Reading an antibody interface with a superoxide dismutase

The starting design is an antibody Fv that lies across a patch of helices, strands and loops on its target, a superoxide dismutase from a Bryobacteraceae bacterium (the sequence may cover just one domain).

Target sequence: MRILSVLTPKSTANRSDFERLSLSEEKTLWQLYAGHKVREMYFQPEPIKVVLVWEEENISKVSELLATLPMVQEDLFSIELIHLGPWMPLQALFREEALQ

Starting design: VH: QVQLQQSDAELVKPGASVKISCKASGYTSTNPGLHWVKQKPEQGLEWIGYINMRYGRTKYNEKFKGKATLTADKSSSTAYMQLNSLTSEDSAVYFCKMILNAYWGQGTTLTVSS VL: DIVMTQSQKFMSTSLGNRVSVTCKASQNINVYVAWFQQKPGQSPKTLIYSASNRYSGVPDRFTGSGSGTDFTLTINNVQSEDLAEYFCQQYKDSLETFGGGTKLEIK

Co-folded model of the target and the binder:
């Protein structure tokens, strides 16, 4: 199952906190990526956001894994979680008129 | 399955201190960050603070600075909240929960009675 | 501080009906709202995260909606086990705050 997380820096977060935690954050993210839990990682440059695409059973499990990230543990991000389903409009390709 | 198991209910005298525990289990080897919440029947839910279990770093609601002290033992995956100088206003149910609200502990009832 | 207001403290309904629990934030909090169910004598259970995303094991008759300042938890086809108190909570900033709660009664 695919789940999208969008991490937006909180207004109360300091740049120095991100700098201090950056190495441990990257080590944790690498482990999640190498373990096939995080499938894609993107950085939105303006406004700054971190976008992670997860391969997991459900949002609750993604929340558990997010909670292991040092910057998440320091409460530096506002986090949006979005369950992604299949591209439903593709069903149009299997209607009888499309197969003719 | 992730579980947060809290210590048993406490009955204590005014002026004393108490230490409530929250043990996390059933997840990967990495210790999660934990939040603490106070619930009184007529006053609802209040966020106390959180602790980074990995490094022991904390943030507190300003209202609870000096009242609550959060610590952690990452080797046992256990977080602790100490409440000092107890008064009847501290009588409540205290919960631990994971960051992102995924899992809640069962609650620890604290009764401060003379 | 971001104040979360649940204007109705009590709501009554009948089995099978639809009810909507509302929550208003004192400032724009985007979609950074969670909804909890708490049954008497029990710990809270998370229903909804990010305003509209159901957690695992939550029946699909629970739906969340809204963004900005106005949020709604809708319970379709109310069941007897839905007798509980419902709280909204914001997590946009470091200081998390909760709504005062809405108790759902079934007549």
């Amino acid at each position: 199952m695919r789940i999208l997380s969008v991490l937006t820096p909180k207004s109360t977060a300091n740049r120095s906190d991100f700098e201090r935690l950056s190495l441990s954050e990257e080590k944790t993210l690498w482990q999640l990526y190498a373990g096939h839990k995080v499938r894609e990682m993107y950085f939105q440059p303006e406004p700054i956001k971190v976008v992670l695409v997860w391969e997991e059973e459900n949002i609750s499990k993604v929340s558990e894994l997010l909670a292991t990230l040092p910057m998440v543990q320091e409460d530096l991000f506002s986090i949006e979680l979005i369950h992604l389903g299949p591209w439903m409009p593709l069903q149009a390709l299997f209607r009888e008129e499309a197969l003719q | 399955q992730v579980q947060l198991q809290q210590s048993d209910a406490e009955l204590v005298k005014p002026g004393a201190s108490v230490k409530i525990s929250c043990k996390a289990s059933g997840y990967t080897s990495t210790n999660p960050g934990l939040h603490w919440v106070k619930q009184k029947p007529e006053q609802g839910l209040e966020w106390i603070g959180y602790i980074n279990m990995r490094y022991g770093r904390t943030k507190y609601n300003e209202k609870f600075k000096g009242k609550a002290t959060l610590t952690a033992d990452k080797s046992s995956s256990t977080a602790y909240m100490q409440l000092n100088s107890l008064t009847s206003e501290d009588s409540a149910v205290y919960f631990c929960k994971m960051i992102l609200n995924a899992y809640w502990g069962q609650g620890t009832t604290l009764t401060v009675s003379s | 501080d971001i104040v979360m207001t649940q204007s109705q403290k009590f709501m009554s309904t009948s089995l099978g009906n639809r009810v909507s629990v509302t929550c208003k934030a004192s400032q724009n909090i985007n979609v950074y709202v969670a909804w909890f169910q708490q049954k008497p004598g029990q710990s809270p259970k998370t229903l909804i995260y990010s305003a509209s995303n159901r957690y695992s094991g939550v029946p699909d008759r629970f739906t969340g909606s809204g963004s900005g300042t106005d949020f709604t938890l809708t319970i379709n086809n109310v069941q007897s086990e839905d007798l509980a108190e419902y709280f909204c909570q914001q997590y946009k900033d470091s200081l998390e705050t909760f709504g005062g709660g809405t108790k759902l009664e079934i007549k």

VH mainly faces the target's helical stretch from S63 to E74, while VL runs along the strand from S78 to L81 and reaches the loop from K10 to T12. Binder residues are marked VH or VL and numbered sequentially along each chain, not by an antibody scheme; unmarked residues are the target's. All structures and binding changes here come from computer prediction, with nothing measured in the lab. Each candidate is built on and compared with the current lead, the best design up to that point.

1. Q: Is L to S at VH position 100, in CDR-H3, positive, negative or null for predicted affinity?

A: Negative, most likely. The leucine packs against S63 and L66 on the helix and I79 on the strand. With serine, the model finds no reliable placement, suggesting that this largely greasy patch needs more than a small polar side chain. The starting design remains the current lead.

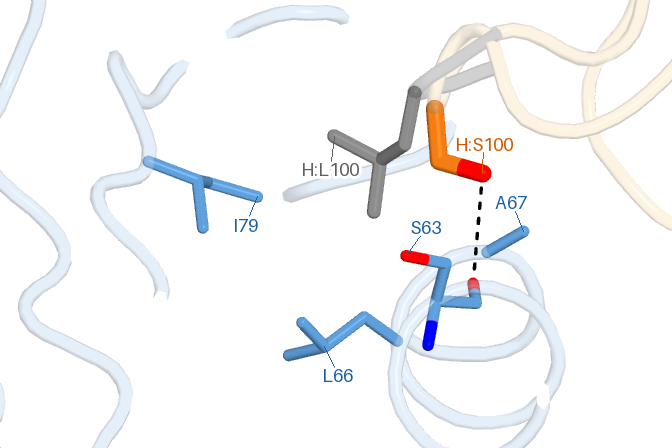
L to S at VH position 100 near target S63, L66, A67 and I79, with the old side chain gray, the new one orange and target residues blue. In every panel, a dashed line is a polar contact in that particular model; the discussion ignores those that don't recur across predictions.

2. Q: Does N to S at VH position 52, in CDR-H2, strengthen or weaken the modelled complex?

A: It strengthens it in the model. Serine gives up asparagine's packing on Q73 but keeps the hydrogen bond to E74. Nearby, VH R54 now meets Q73, VH Y55 meets P70, and VH R57 forms a salt bridge with D17. The shorter side chain may let the loop settle more closely. This candidate becomes the current lead.

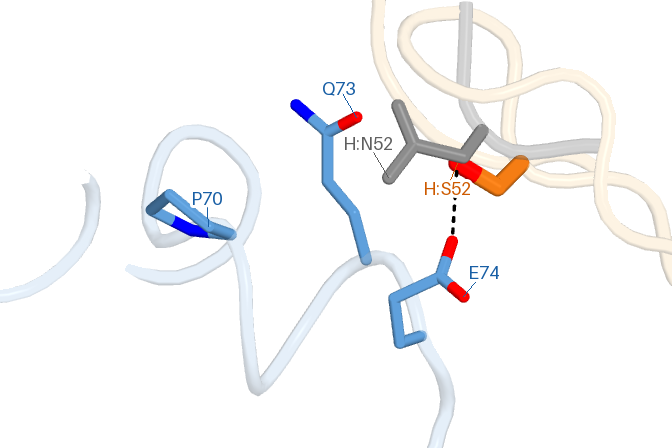
N to S at VH position 52, with target P70, Q73 and E74.

3. Q: Would I to V at VH position 99, L to Y at VH position 100, Y to W at VL position 49 and N to Y at VL position 53 together disrupt binding?

A: Yes, predicted binding is disrupted. VH V99 loses isoleucine's packing on A67. VH Y100 keeps I79 and bonds to the F77 backbone, but leaves S63 and L66. VL W49 adds S63 to its L81 contact, and VL Y53 spreads over I59 and L81 to H83, losing the bond to the L81 backbone. Added bulk may fit poorly, though no single replacement can be blamed. None is kept.

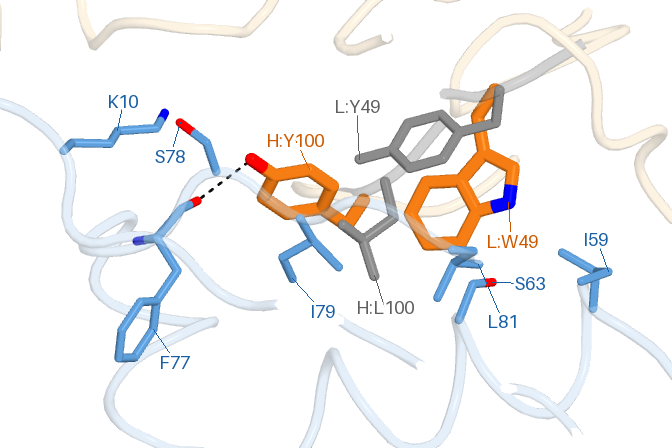
L to Y at VH position 100 and Y to W at VL position 49, with target K10, I59, S63, F77, S78, I79 and L81.

4. Q: Before Y to H at VL position 91, in CDR-L3, goes on an order sheet, does it hurt binding?

A: No, it is predicted to be essentially neutral. In the current lead, tyrosine only grazes K10, S78 and I79, and histidine grazes I79, so there seems little to lose. VL D93 drops its hydrogen bonds to S11 without evident cost. Tyrosine stays.

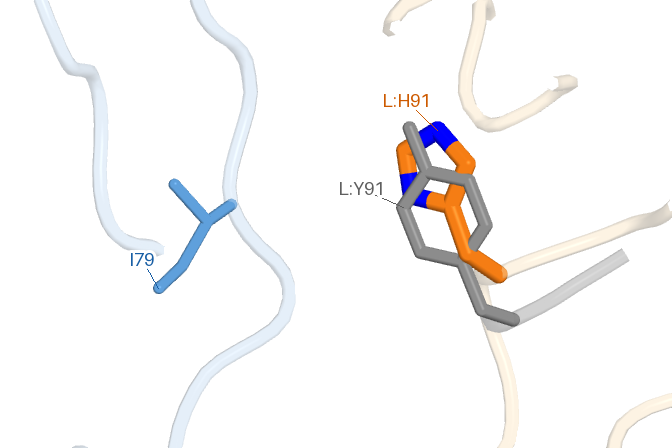
Y to H at VL position 91, beside target I79.

5. Q: How does S to Y at VL position 50, in CDR-L2, rate for affinity: positive, negative or null?

A: Strongly negative, by prediction. Serine sits against E80 and hydrogen-bonds to the L81 backbone, whereas the tyrosine version yields no trustworthy arrangement of the complex. There is probably no room for a ring so close to the strand. Serine stays.

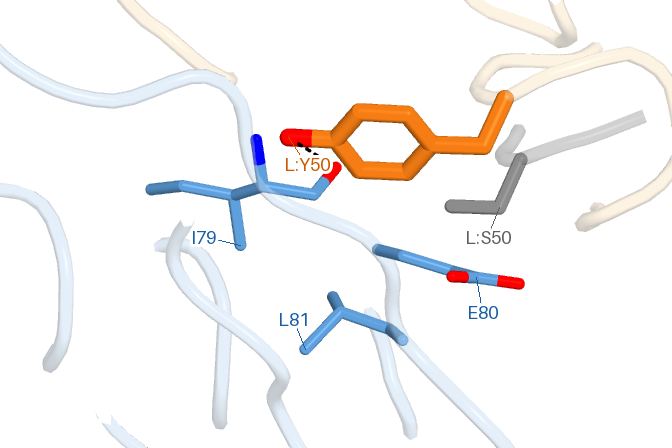
S to Y at VL position 50, with target I79, E80 and L81.

6. Q: Does Y to D at VL position 32, in CDR-L1, strengthen or weaken the complex?

A: It greatly weakens the modelled complex. Tyrosine hydrogen-bonds to T8 and lies over S78 and I79, which aspartate hardly reaches. Backbone hydrogen bonds from VL K92 to S78 and VL D93 to S11 also disappear. A short acid apparently cannot supply the ring's surface or the hydroxyl's reach, and it is dropped.

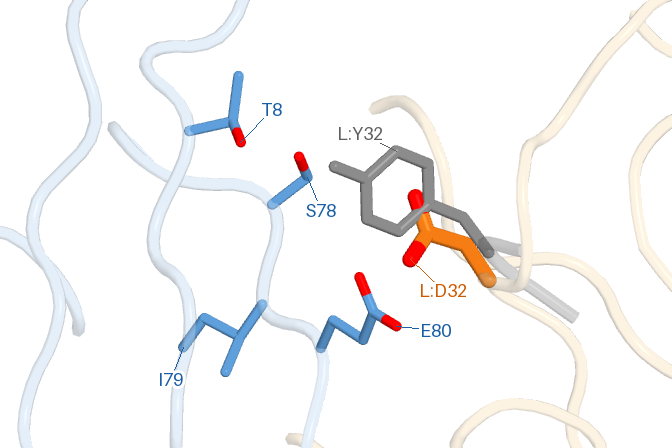
Y to D at VL position 32, with target T8, S78, I79 and E80.

7. Q: Would N to A at VL position 53, in CDR-L2, disrupt binding?

A: No, it greatly enhances predicted binding. Asparagine's hydrogen bonds to the L81 and H83 backbone give way to a methyl group resting on L81. Meanwhile VL S56 gains a hydrogen bond to S60, and VL Y91 gains one to the I79 backbone. A small nonpolar residue may seat VL better while sparing the cost of burying an amide. This is now the current lead.

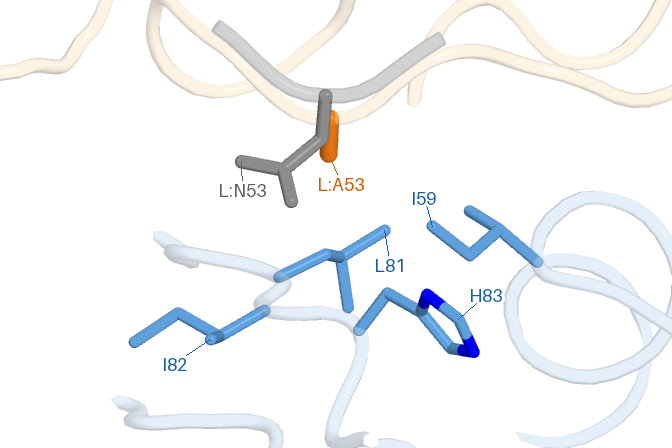
N to A at VL position 53, with target I59, L81, I82 and H83.

8. Q: Is S to T at VL position 94, in CDR-L3, expected to hurt binding?

A: No, the prediction is essentially neutral. Both hydroxyls hydrogen-bond to T12 in the target's loop, and the extra methyl seems to add nothing. The current lead keeps serine.

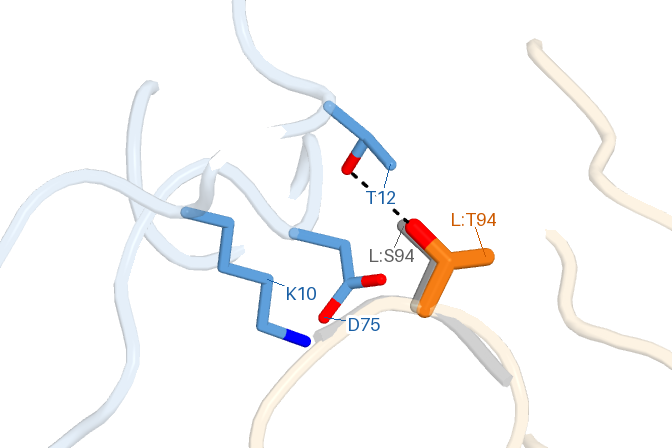
S to T at VL position 94, with target K10, T12 and D75.

9. Q: Taken together, are G to N at VH position 33, Y to F at VH position 50, Y to S at VH position 103 and S to Y at VL position 94 positive, negative or null for affinity?

A: Negative, the model suggests. VH N33 reaches Q73, where glycine had no steady contact. However, VH F50 keeps D75 but loses Q73 and its backbone hydrogen bond, VH S103 loses tyrosine's packing and bond with E64, and VL Y94 touches T12 without bonding to it. The lost hydrogen bonds may matter, but their effects cannot be separated. The set is dropped.

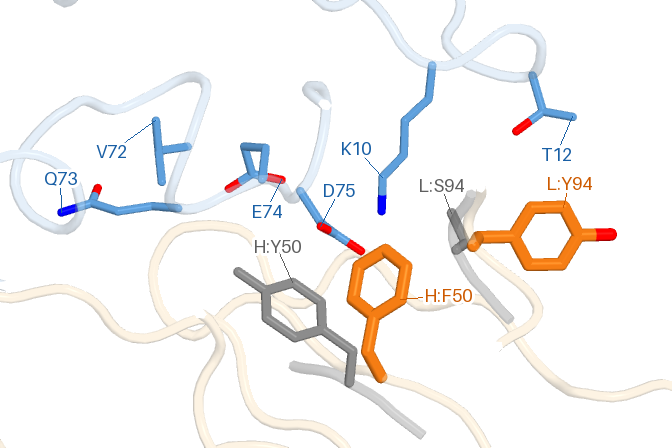
S to Y at VL position 94 and Y to F at VH position 50, with target K10, T12 and V72 to D75.

10. Q: Do Y to W at VH position 55, R to K at VH position 57, K to Y at VH position 59 and Y to R at VL position 91 strengthen or weaken the complex?

A: They weaken it sharply in the prediction. VH W55 retains E74 but leaves L21 and P70. VH K57 loses the D17 salt bridge while staying near positively charged R20, and VH Y59 swaps the D75 salt bridge for a bond to the E74 backbone. VL R91 trades its I79 bond for pairing with D75, close to positively charged K10. Poorer charge matching is a plausible shared cause. None is carried forward.

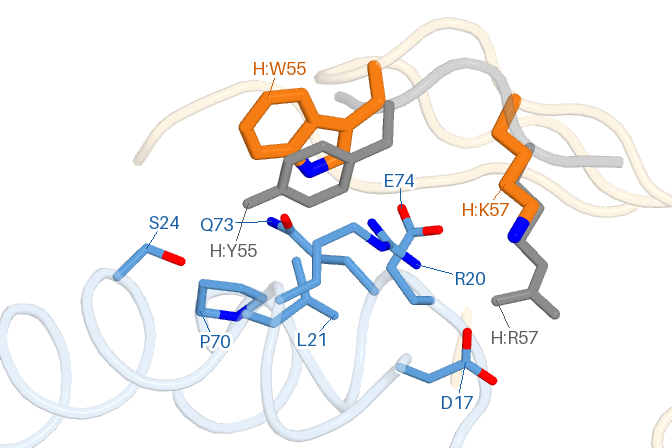
Y to W at VH position 55 and R to K at VH position 57, with target D17, R20, L21, S24, P70, Q73 and E74.

11. Q: Would I to L at VH position 99, in CDR-H3, disrupt binding?

A: No, modelled binding looks undisturbed. Both isomers pack against A67 and V72, so the branch position appears unimportant on this nonpolar surface. The current lead is unchanged.

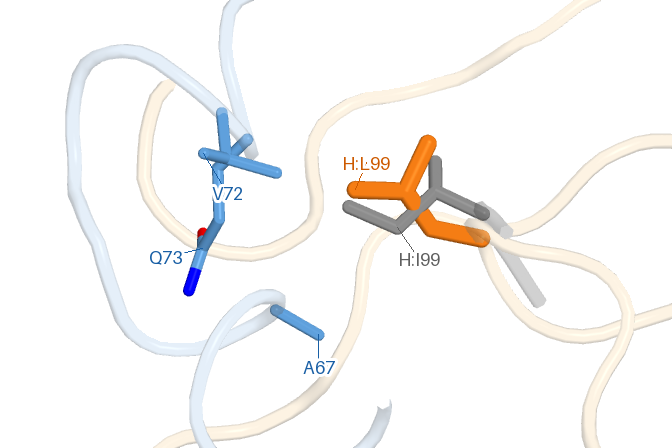
I to L at VH position 99, with target A67, V72 and Q73.

12. Q: Before ordering T to N at VH position 30, Y to L at VH position 50, I to V at VH position 99 and A to I at VH position 102 together, should we expect binding to suffer?

A: No, the set is predicted to help. VH N30 reaches T68, where threonine had no lasting contact, and VH I102 packs against S63 and E64, where alanine only skimmed S63. VH L50 gives up Q73 and lies against E74 and D75, while VH V99 keeps A67 but loses V72. VH Y55 also gains a hydrogen bond to S24. Fuller coverage of the helix may explain the gain, though no replacement earns individual credit. All four enter the current lead.

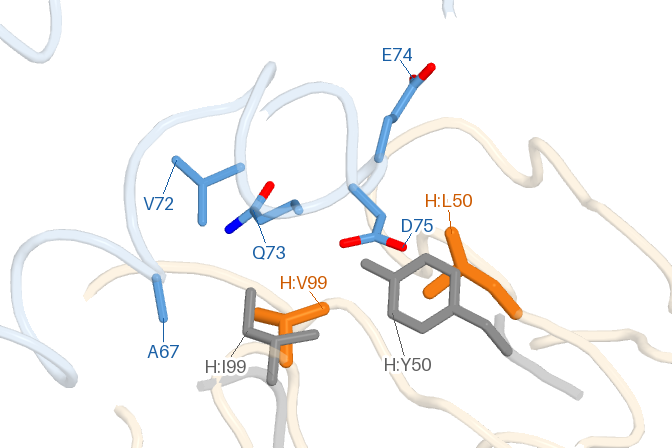
Y to L at VH position 50 and I to V at VH position 99, with target A67 and V72 to D75.

13. Q: Is N to Q at VH position 31, in CDR-H1, positive, negative or null for predicted affinity?

A: Null, most likely. The hydrogen bond to Q73 comes from the binder's backbone and survives, which probably makes side-chain length unimportant. Asparagine stays.

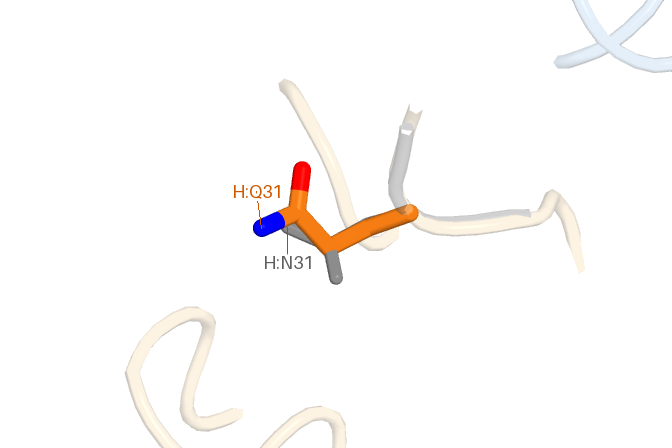
N to Q at VH position 31, with no target residue near enough to be drawn.

14. Q: Does S to N at VH position 29, in CDR-H1, strengthen or weaken the complex?

A: It does neither in the model. Serine brushes T68, and asparagine brushes T68 and Q73, apparently too lightly to matter. Serine stays.

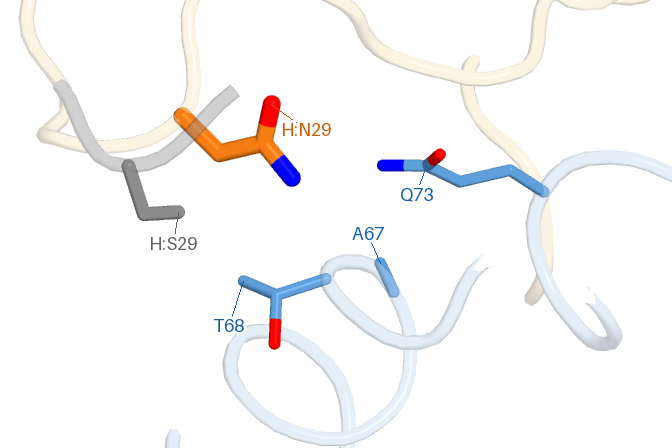
S to N at VH position 29, with target A67, T68 and Q73.

15. Q: Would V to A at VH position 99, in CDR-H3, disrupt binding?

A: No, predicted binding holds steady. Valine's packing on A67 fades to light contact with A67 and V72, while VH I102 picks up S60. Together with the leucine result, this suggests a position tolerant of different aliphatic sizes. Valine stays.

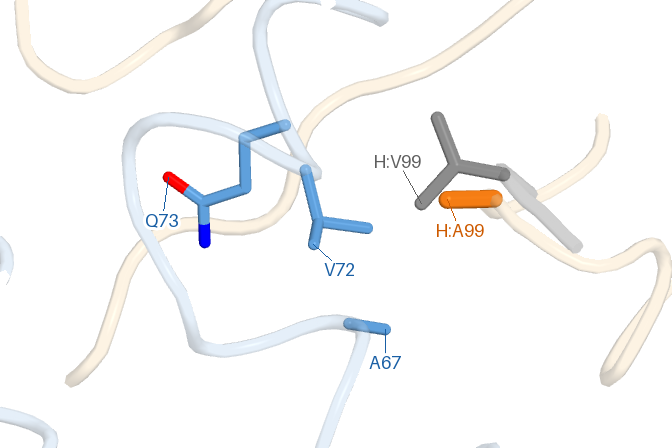
V to A at VH position 99, with target A67, V72 and Q73.

16. Q: If N to R at VH position 30, K to Y at VH position 59, S to D at VL position 56 and Y to E at VL position 91 go on one order, does binding suffer?

A: No, the computed effect is essentially neutral. VH R30 loses T68, while VH Y59 bonds to D17 and E74 in place of lysine's bond to the E74 backbone. VL D56 keeps only the backbone bond to S60 and adds packing on N58. VL E91 exchanges bonds to K10 and I79 for a backbone bond to S78, and sits near negatively charged D75. Gains and losses may cancel, and the current lead stands.

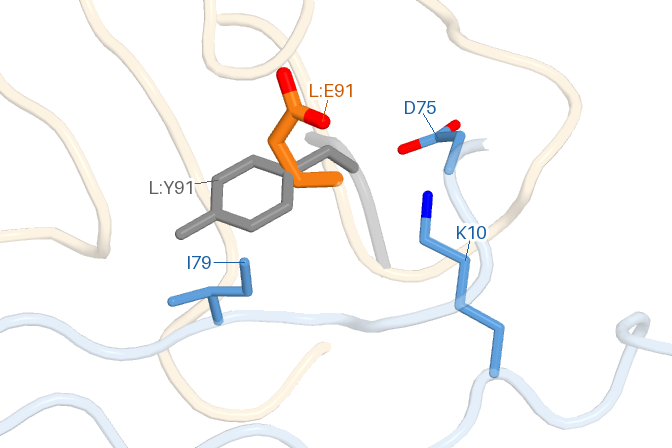
Y to E at VL position 91, with target K10, D75 and I79.

17. Q: How do G to H at VH position 33, S to L at VL position 56, K to E at VL position 92 and S to H at VL position 94 rate together for affinity?

A: Strongly negative, according to the model. VH H33 presses on Q73, which glycine scarcely touched. VL L56 adds N58 but loses serine's side-chain bond to S60, VL E92 preserves the backbone bond to S78, and VL H94 replaces hydrogen bonds to T12 with packing. Crowding and lost hydroxyls may contribute, but the contacts identify no single cause. The set is dropped.

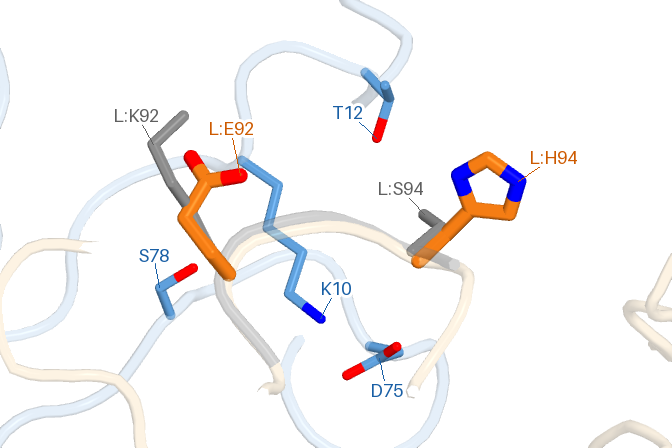
S to H at VL position 94 and K to E at VL position 92, with target K10, T12, D75 and S78.

The best design overall is candidate 12, whose interface is confidently modelled and whose predicted binding is far better than the start's. It carries T to N at VH position 30, Y to L at VH position 50, N to S at VH position 52, I to V at VH position 99, A to I at VH position 102 and N to A at VL position 53.

Final design: VH: QVQLQQSDAELVKPGASVKISCKASGYTSNNPGLHWVKQKPEQGLEWIGLISMRYGRTKYNEKFKGKATLTADKSSSTAYMQLNSLTSEDSAVYFCKMVLNIYWGQGTTLTVSS VL: DIVMTQSQKFMSTSLGNRVSVTCKASQNINVYVAWFQQKPGQSPKTLIYSASARYSGVPDRFTGSGSGTDFTLTINNVQSEDLAEYFCQQYKDSLETFGGGTKLEIK

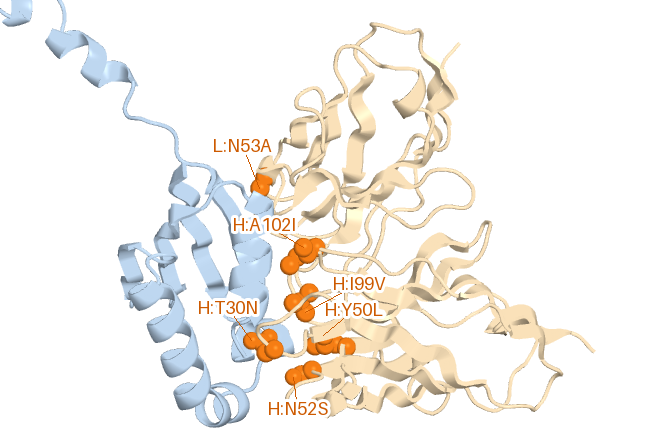
The whole final complex, with the target pale blue, the binder pale orange and the side chains that differ from the start as orange spheres.

For this target, the predictions favor a hydrophobic leucine at VH position 100, between the helix and I79, and a tyrosine at VL position 32, covering the strand and bonding to T8. They favor small residues where the loops approach closely: serine at VL position 50, alanine at VL position 53 and serine at VH position 52.

Evidence from grouped replacements is less certain. It supports isoleucine at VH position 102 and tyrosine at VH position 103 against E64, arginine at VH position 57 paired with D17, and a small hydroxyl at VL position 94 for T12. VH positions 29, 31 and 99 tolerate the modest changes tried.

The predictions argue against a ring at VL position 50 and against short polar substitutes at VH position 100 or VL position 32. Enlarging VH G33 or putting a ring at VL position 94 also warrants caution, although both were tried only alongside other replacements.